# A two-helix minibinder against a Marsarchaeota DUF3782 protein

The target is a DUF3782 domain-containing protein from Candidatus Marsarchaeota, and the sequence shown may be just one domain of it.

Target sequence: MIDRLNHLQQTVDNLVEEVKALREGQEKLIAEQQKMNKAIRDIGTTLERLTLSLEEEAAEVVAYHIRSKLGISVQFSRIFVDSKEVDLYASEDDFWVIVEIATRLGVKLIEEVDEKVNLIKRLRPELVRKRLIKAVYTIVPLKDAIEEAKNKGVWVLTWKEELTPLIVRPTNS

Starting binder, 63 residues: PSKEEIKAFLREKASEYQDFLNYLQDLEKESKDAGDEFREFIRSAQEPAITIIIVLSALALSL

Co-folded model of the target and the binder:
Amino acid sequence: MIDRLNHLQQTVDNLVEEVKALREGQEKLIAEQQKMNKAIRDIGTTLERLTLSLEEEAAEVVAYHIRSKLGISVQFSRIFVDSKEVDLYASEDDFWVIVEIATRLGVKLIEEVDEKVNLIKRLRPELVRKRLIKAVYTIVPLKDAIEEAKNKGVWVLTWKEELTPLIVRPTNS
Amino acid sequence: PSKEEIKAFLREKASEYQDFLNYLQDLEKESKDAGDEFREFIRSAQEPAITIIIVLSALALSL
Repeated sequence: MIDRLNHLQQTVDNLVEEVKALREGQEKLIAEQQKMNKAIRDIGTTLERLTLSLEEEAAEVVAYHIRSKLGISVQFSRIFVDSKEVDLYASEDDFWVIVEIATRLGVKLIEEVDEKVNLIKRLRPELVRKRLIKAVYTIVPLKDAIEEAKNKGVWVLTWKEELTPLIVRPTNS
Repeated sequence: PSKEEIKAFLREKASEYQDFLNYLQDLEKESKDAGDEFREFIRSAQEPAITIIIVLSALALSL
């Protein structure tokens, strides 16, 4: 009886400390959010030419890694399939490479990569090769998107790192 | 400072905010038993962090 009451009190004390820690964390997060809002206003209110510069960076970074890992040189271009844009496409030897680009990488874009691969297979089969590389290039990778990319064999890259491994798959497997 | 040094500074700052964003996402995941208001606050803090990362990266790319 007494030992169970002491255990209950210790449990309540632990919960109180956890609540205090959460409240203090919340206050710190509010202060950081306010600082970030001020920084956004101070740094700039206009973004220019981001899309073009990001596409050029993505093409350079992805081609570099493909040359480093596979020893082939690819040149990317934008293509359209049934009015849908594929941001970067390349093919060399038995490989074809699809790269989708986003400033923020969410799970939806990971799902759209396979949709675009299937669209190419159906409507532009002359662009298909035996081995497929699926990639996305992003500024802000979100953790749920990285996990989805791992599950679907999608190579995720930023300017400084690879966040999921390169997986080369047979096109029809 | 050189153009490359300014670009590197902007990239490093963006990386610091990416680390903070990762921390917020981990905190959201670890606080799944907390109340909805706390979790929503954590999610709301992520949007400014994402915006800052994009702005800093856009500035770096413009150089």

The site combines a helical patch (L50, S53, L54, E57) with a surface formed by T103, R104, I139 to K143, I146 and W159 to E161. The starting binder also reaches the target's N-terminal stretch, from L22 to L47. All structures and binding effects here are computed, and none has been tested by experiment.

## Trial 1: F20W, D26H, L56E, L61S

This variant is a drop, predicted to bind far worse than the starting design. It has no reliable pose, so only the old contacts offer clues. D26H gives up a salt bridge to target K143, and L61S shortens a leucine resting on target S53, L54 and E57. F20W enlarges a ring beside target L29 and E32, while L56E adds charge at a position without stable contacts.

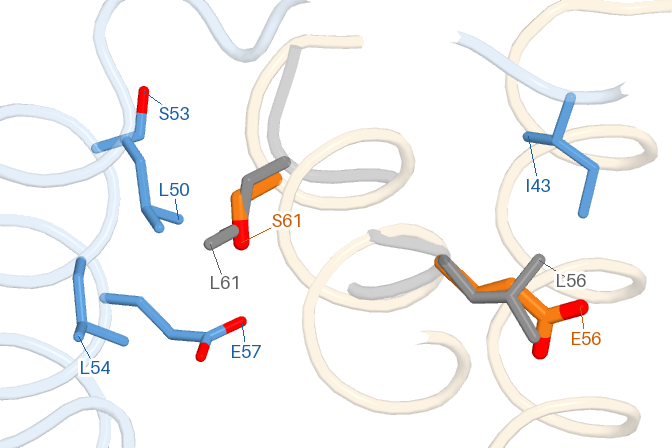
L61S and L56E are overlaid on the earlier pose near target I43, L54 and E57, with old side chains gray, new ones orange and target residues blue. In every panel, a dashed line is a polar contact in that particular model; the text counts only contacts that most of the models share.

## Trial 2: Q25E, F41W, S44A, L59A

With these edits, binding is expected to stay about level, and the starting design remains the best so far. Binder E25 stays against target K143 and hydrogen-bonds to its backbone. The pose shifts, and helix 2 loses contacts with target L22, Q26, L29, I30, Q33 and I43, with the new W41 only grazing target V16. That N-terminal stretch may contribute little, although E25 could be masking a cost.

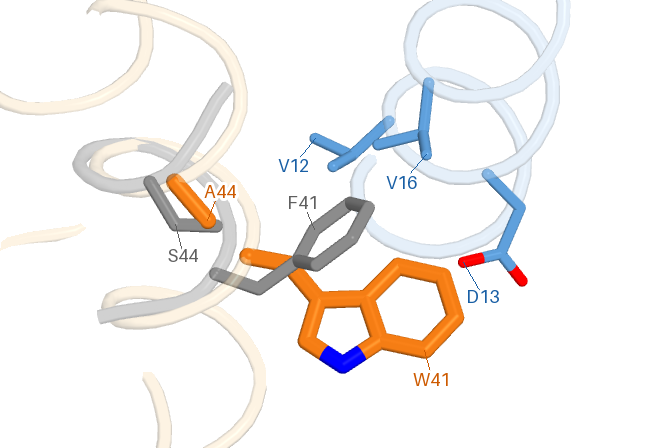
F41W and S44A appear near target V12, D13 and V16, with the old binder overlaid on the new pose.

## Trial 3: Q18V, F38P, E47A, P48M

Engineered into the best design so far, these edits loosen predicted binding. The model cannot place the variant with confidence. E47A removes a salt bridge to target R104, and F38P puts a proline into helix 2 where a ring met target L22. Binder positions 18 and 48 previously lay against target P141 and Q33/M36, respectively.

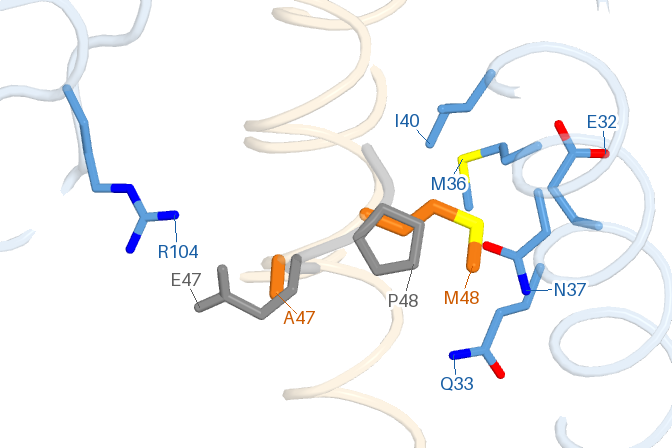
P48M and E47A are overlaid on the earlier pose beside target Q33, M36 and R104.

## Trial 4: Y17F, F20L, D26E, F38M

Judged against the best design so far, this set confers greatly diminished predicted binding. No dependable pose emerges. The changes at binder positions 17, 20 and 38 keep hydrophobic character where the side chains met target M36, L29/E32 and L22. D26E keeps the charge facing target K143 but extends its reach, possibly spoiling the geometry.

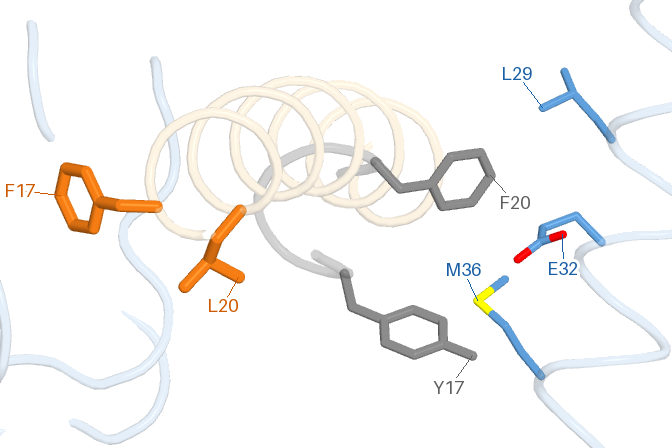
Y17F and F20L are overlaid on the earlier pose near target L29, E32 and M36.

## Trial 5: F41Y, I50E

Modeling places this pair below the best design so far, with its pose unresolved. Binder I50 lay against target R104 and V140. Glutamate might seem a good partner for the arginine, but it probably pays for burying charge beside the valine. F41Y adds a hydroxyl near target Q26, L29 and I30 and may share the blame.

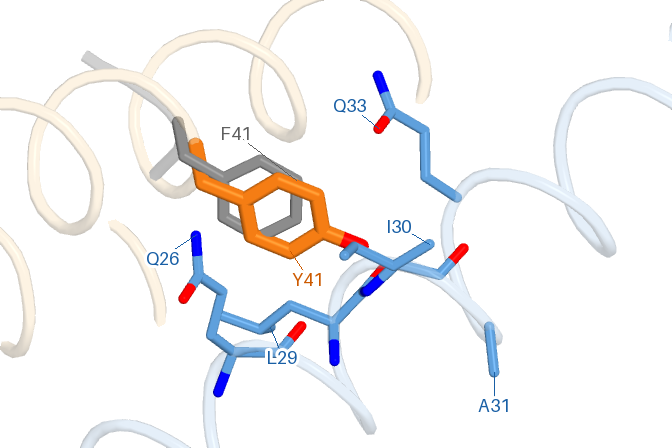
F41Y is overlaid on the earlier pose near target Q26, L29 and I30.

## Trial 6: Y17H, F41M, S57D

Predicted binding is down with these edits, and the placement is uncertain. S57D brings a charge up to hydrophobic target I139, a plausible penalty. Y17H and F41M also alter the rings that met target M36 and Q26/L29/I30.

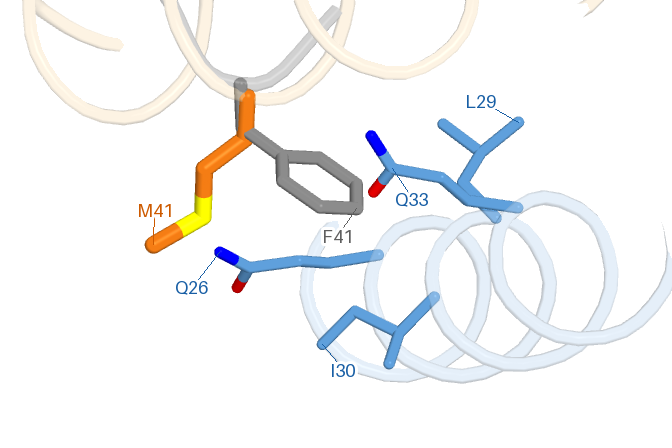
F41M is overlaid on the earlier pose beside target Q26, L29 and I30.

## Trial 7: F20M, E47K, S57N, L61K

This variant is a drop, expected to bind far worse. It yields no trustworthy pose. E47K turns the partner of target R104 into a like charge, and L61K puts a charge where leucine covered target L54. S57N enlarges the polar group by target I139, and F20M removes the ring by target L29.

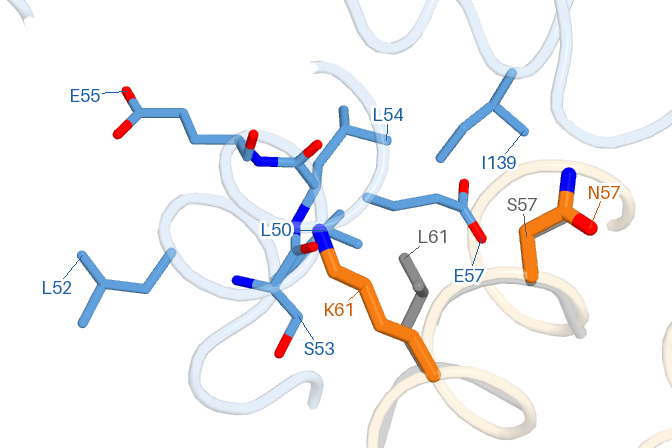
L61K and S57N are overlaid on the earlier pose near target L54, E57 and I139.

## Trial 8: R11W, S44N

With this pair, binding is expected to fall sharply, and the model settles on no pose. Binder R11 both paired with target E57 and lay against target W159. Tryptophan could supply packing but cannot form the salt bridge. S44N also changes a residue whose backbone hydrogen-bonded with target Q33.

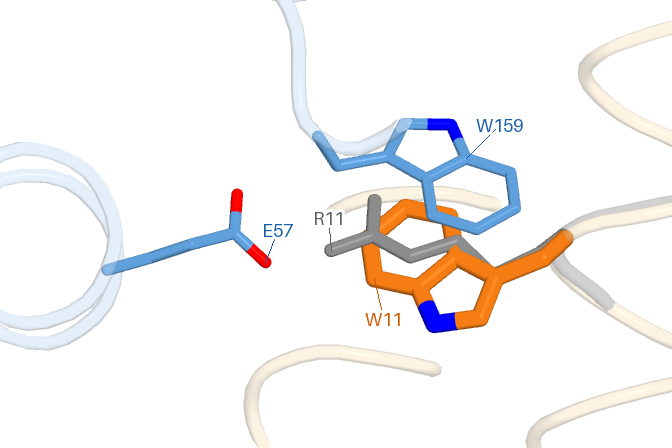
R11W is overlaid on the earlier pose beside target E57 and W159.

## Trial 9: S15Y, N22F, I42V

Engineered into the starting design, these edits tighten predicted binding, and all are carried forward. Binder S15 hydrogen-bonded to target K160, whereas Y15 lies along that lysine and hydrogen-bonds to target E161. Binder N22 met only target K143, while F22 spreads across P141, K143 and I146. Binder E12 also gains a salt bridge to target K160.

I42V gives up a faint touch on target L29, and binder F38 leaves target L22. The new rings probably help by covering more nonpolar surface, though neither is tested alone.

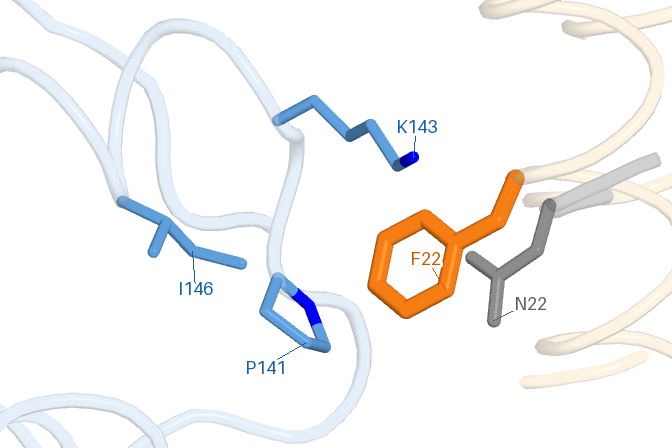
N22F is shown with target P141, K143 and I146.

## Trial 10: R11W, Q25L, E47L

Judged against the new best design so far, this set confers much weaker predicted binding. The pose is undetermined. Hydrophobic side chains replace the binder's salt-bridge partners for target E57 and R104, along with the glutamine bonded to the backbone of target K143. Added hydrophobicity seems a poor substitute for these polar links.

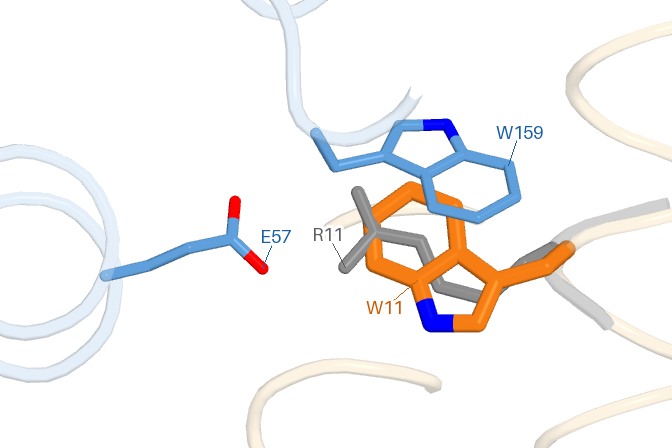
R11W is overlaid on the earlier pose next to target E57 and W159.

## Trial 11: R11M, L61M

Modeling places this pair far below the best design so far, without a credible pose. L61M is a mild change against target L50, S53, L54 and E57. R11M keeps a long side chain but loses the charge that paired with target E57, making it the likelier cause.

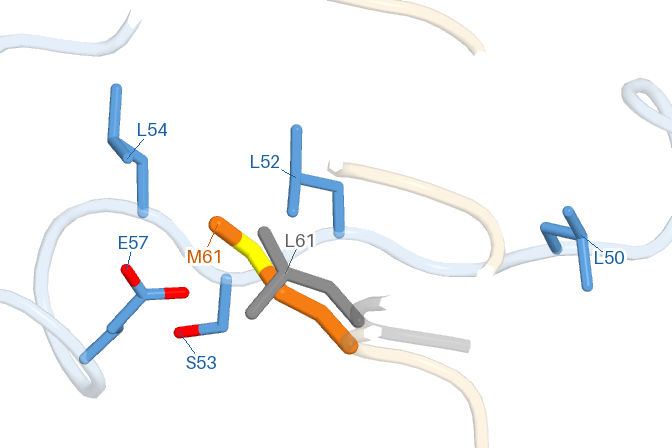
L61M is shown near target L50, S53, L54 and E57.

## Trial 12: Y17F, D36P

Predicted binding is up with this pair, and both edits are kept. Neither position holds a stable target contact immediately before or after the change, and the pose shifts. The contacts do not explain the gain. Y17F also appeared in trial 4, a reminder that a losing set need not condemn each member.

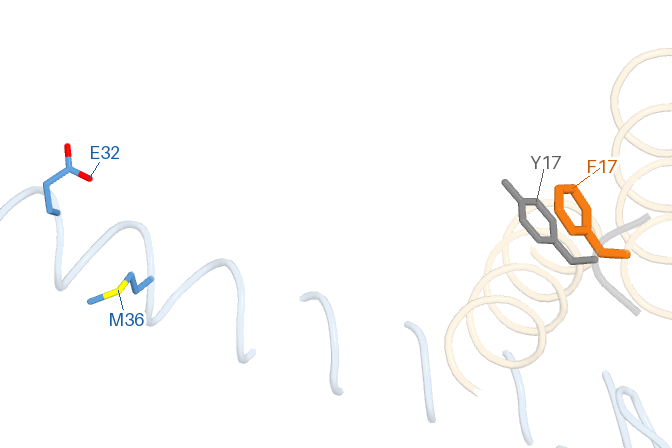
Y17F is shown near target E32 and M36.

## Trial 13: R11Y, D26N, I54L, A58S

This variant is a drop, predicted to bind far worse than the best design so far. Its placement is unreliable. R11Y and D26N remove the salt bridges to target E57 and K143. I54L reshapes the side chain against target V140, and A58S adds a hydroxyl beside target L50.

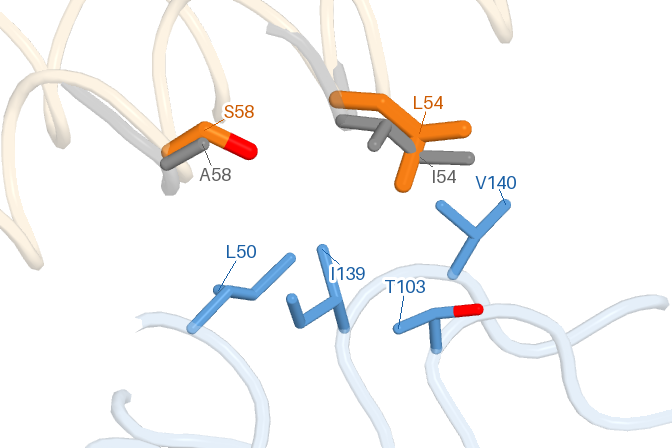
I54L and A58S are overlaid on the earlier pose near target L50, T103 and V140.

## Trial 14: Y15R, D26Q, I50E, S62E

With these edits, binding is expected to decrease steeply, and no convincing pose is found. Y15R sets a positive charge beside target K160, D26Q neutralizes the partner of target K143, and I50E again puts an acid by target V140. Binder S62 only brushed target R49.

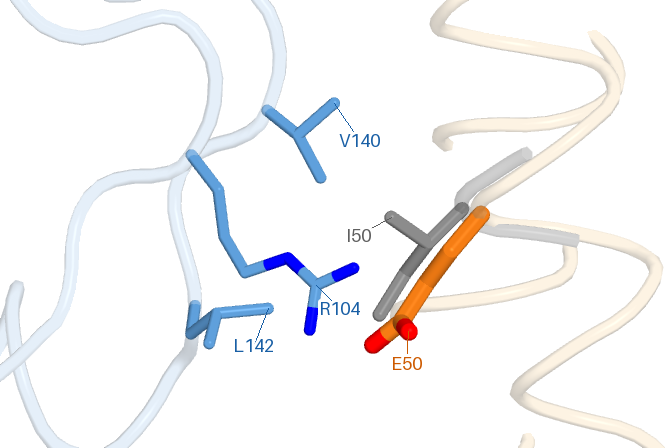
I50E is overlaid on the earlier pose beside target R104, V140 and L142.

## Trial 15: E4A, K13T, R39Q, P48I

Engineered into the best design so far, these edits strengthen predicted binding and are carried forward. None of these positions has a persistent target contact before or after. Elsewhere, binder Q18 trades a hydrogen bond to the backbone of target P141 for one to E161, and binder Q25 settles against target L142. Replacing a proline within helix 2 might steady the binder, but the cause remains unclear.

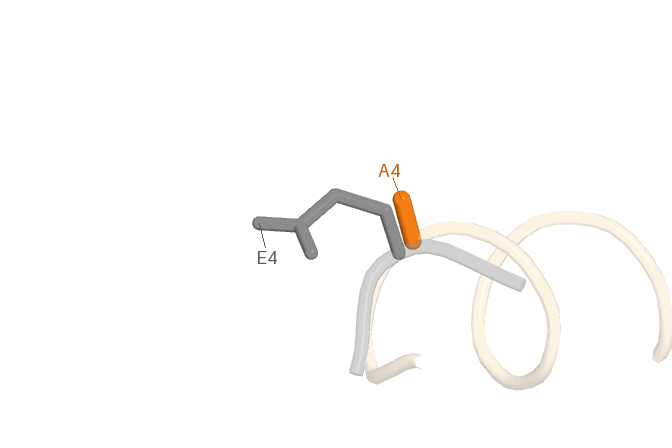
E4A is shown with no target residue close enough to draw.

## Trial 16: E12D, F22Y, E47D

Judged against the best design so far, these conservative edits confer much poorer predicted binding. The shorter binder D12 and D47 lose the salt bridges to target K160 and R104, suggesting that reach matters as well as charge. Binder Y22 hydrogen-bonds to the backbone of target P141 and stays on K143, but loses the packing on P141 and I146. Binder Q18 switches back from target E161 to the P141 backbone.

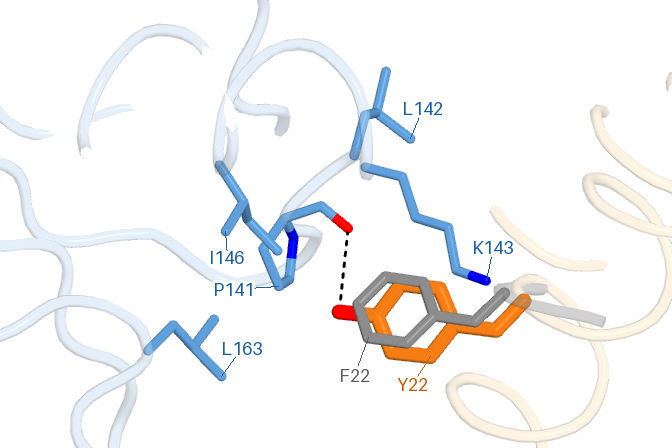
F22Y is shown with target P141, K143 and I146.

## Trial 17: R11Q, Q18W, F22W

Modeling places this set far below the best design so far, with no well-defined pose. R11Q loses the charge facing target E57. Q18W replaces the amide bonded to target E161, and together with F22W it may overcrowd the surface around target P141.

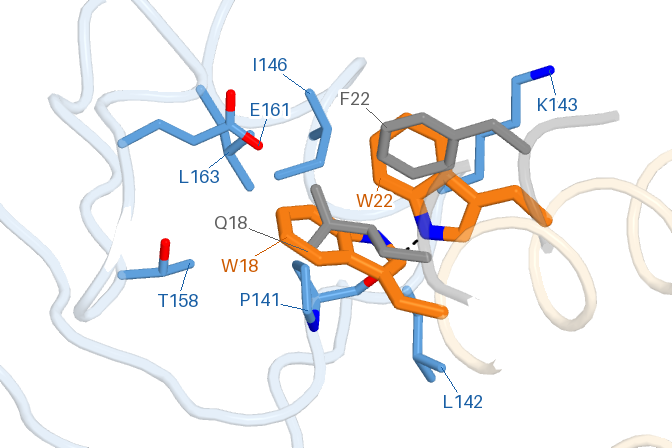
F22W and Q18W are shown near target P141, K143, I146 and E161.

## Trial 18: R11Y, D26N

Predicted binding is sharply down with this pair, and the pose again cannot be fixed. These edits from trial 13 thus suffice for a large loss without I54L or A58S. The likely reason is the removal of the salt bridges to target E57 and K143, though their shares cannot be separated.

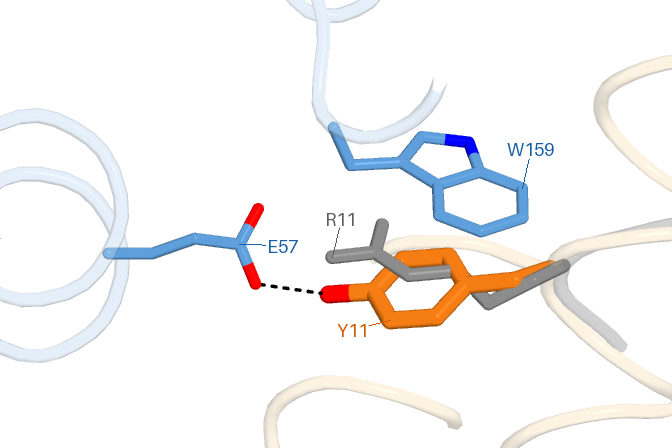
R11Y is shown beside target E57 and W159.

## Trial 19: F22G, D26N

This variant is a drop, expected to bind far worse. Binder G22 abandons the packing on target P141, K143 and I146, and glycine may also weaken the helix. Binder N26 keeps a hydrogen bond to target K143 but no salt bridge. Binder Q18 loses its bond to target E161 and binder Q25 its hold on L142 and the K143 backbone, suggesting that these neighboring contacts support one another.

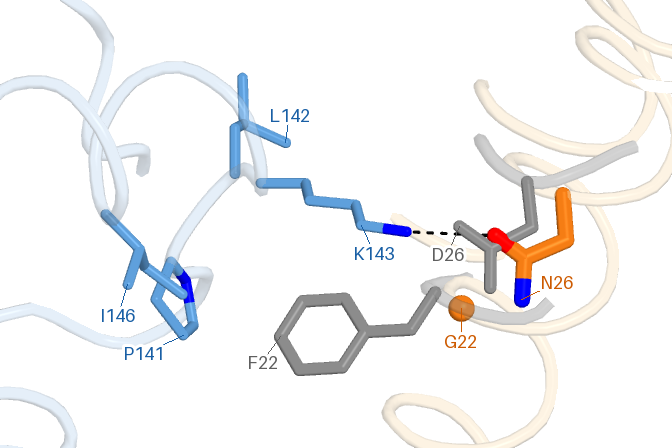
F22G and D26N are shown with target P141, K143 and I146.

## The resulting design

The best design overall comes from trial 15 and carries E4A, K13T, S15Y, Y17F, N22F, D36P, R39Q, I42V and P48I. It is predicted to bind far better than the start, with a confidently modeled interface.

Final sequence: PSKAEIKAFLRETAYEFQDFLFYLQDLEKESKDAGPEFQEFVRSAQEIAITIIIVLSALALSL

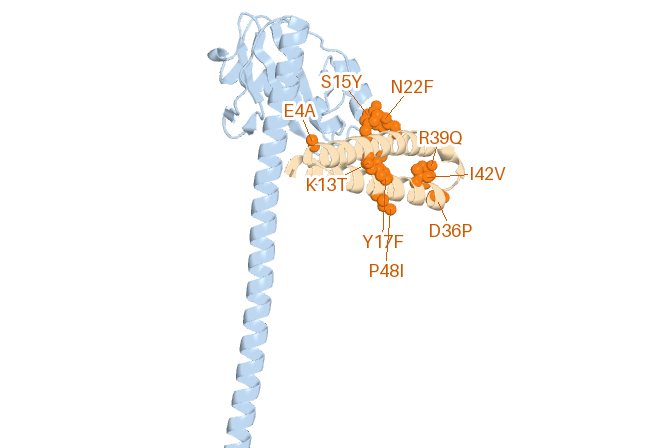
The final complex shows the target in pale blue, the binder in pale orange and the side chains that differ from the start as orange spheres.

## What this target wants from a binder

The predictions favor hydrophobic packing flanked by well-matched charges. On the binder, that means R11 for target E57 and W159, E12 for target K160, D26 for target K143 and E47 for target R104. Every variant that changes R11, D26 or E47 is predicted to bind worse, even when the charge is kept, though each carries other edits too.

On helix 1, the models favor F22 over target P141, K143 and I146, and Y15 along target K160 and E161. Binder Q18 and Q25 add hydrogen bonds to target E161 and the K143 backbone, and glutamate appears tolerable at position 25. On helix 2, binder I50, I53 and I54 cover target V140, the small S57 and A58 fit against target I139 and L50, and L61 rests on target S53, L54 and E57.

The predictions argue against neutralizing or resizing the salt-bridge partners, putting charge at binder positions 50, 57 or 61, or swapping F22 for tyrosine, tryptophan or glycine. Contacts with the target's N-terminal stretch appear dispensable, since the final modeled interface does without them.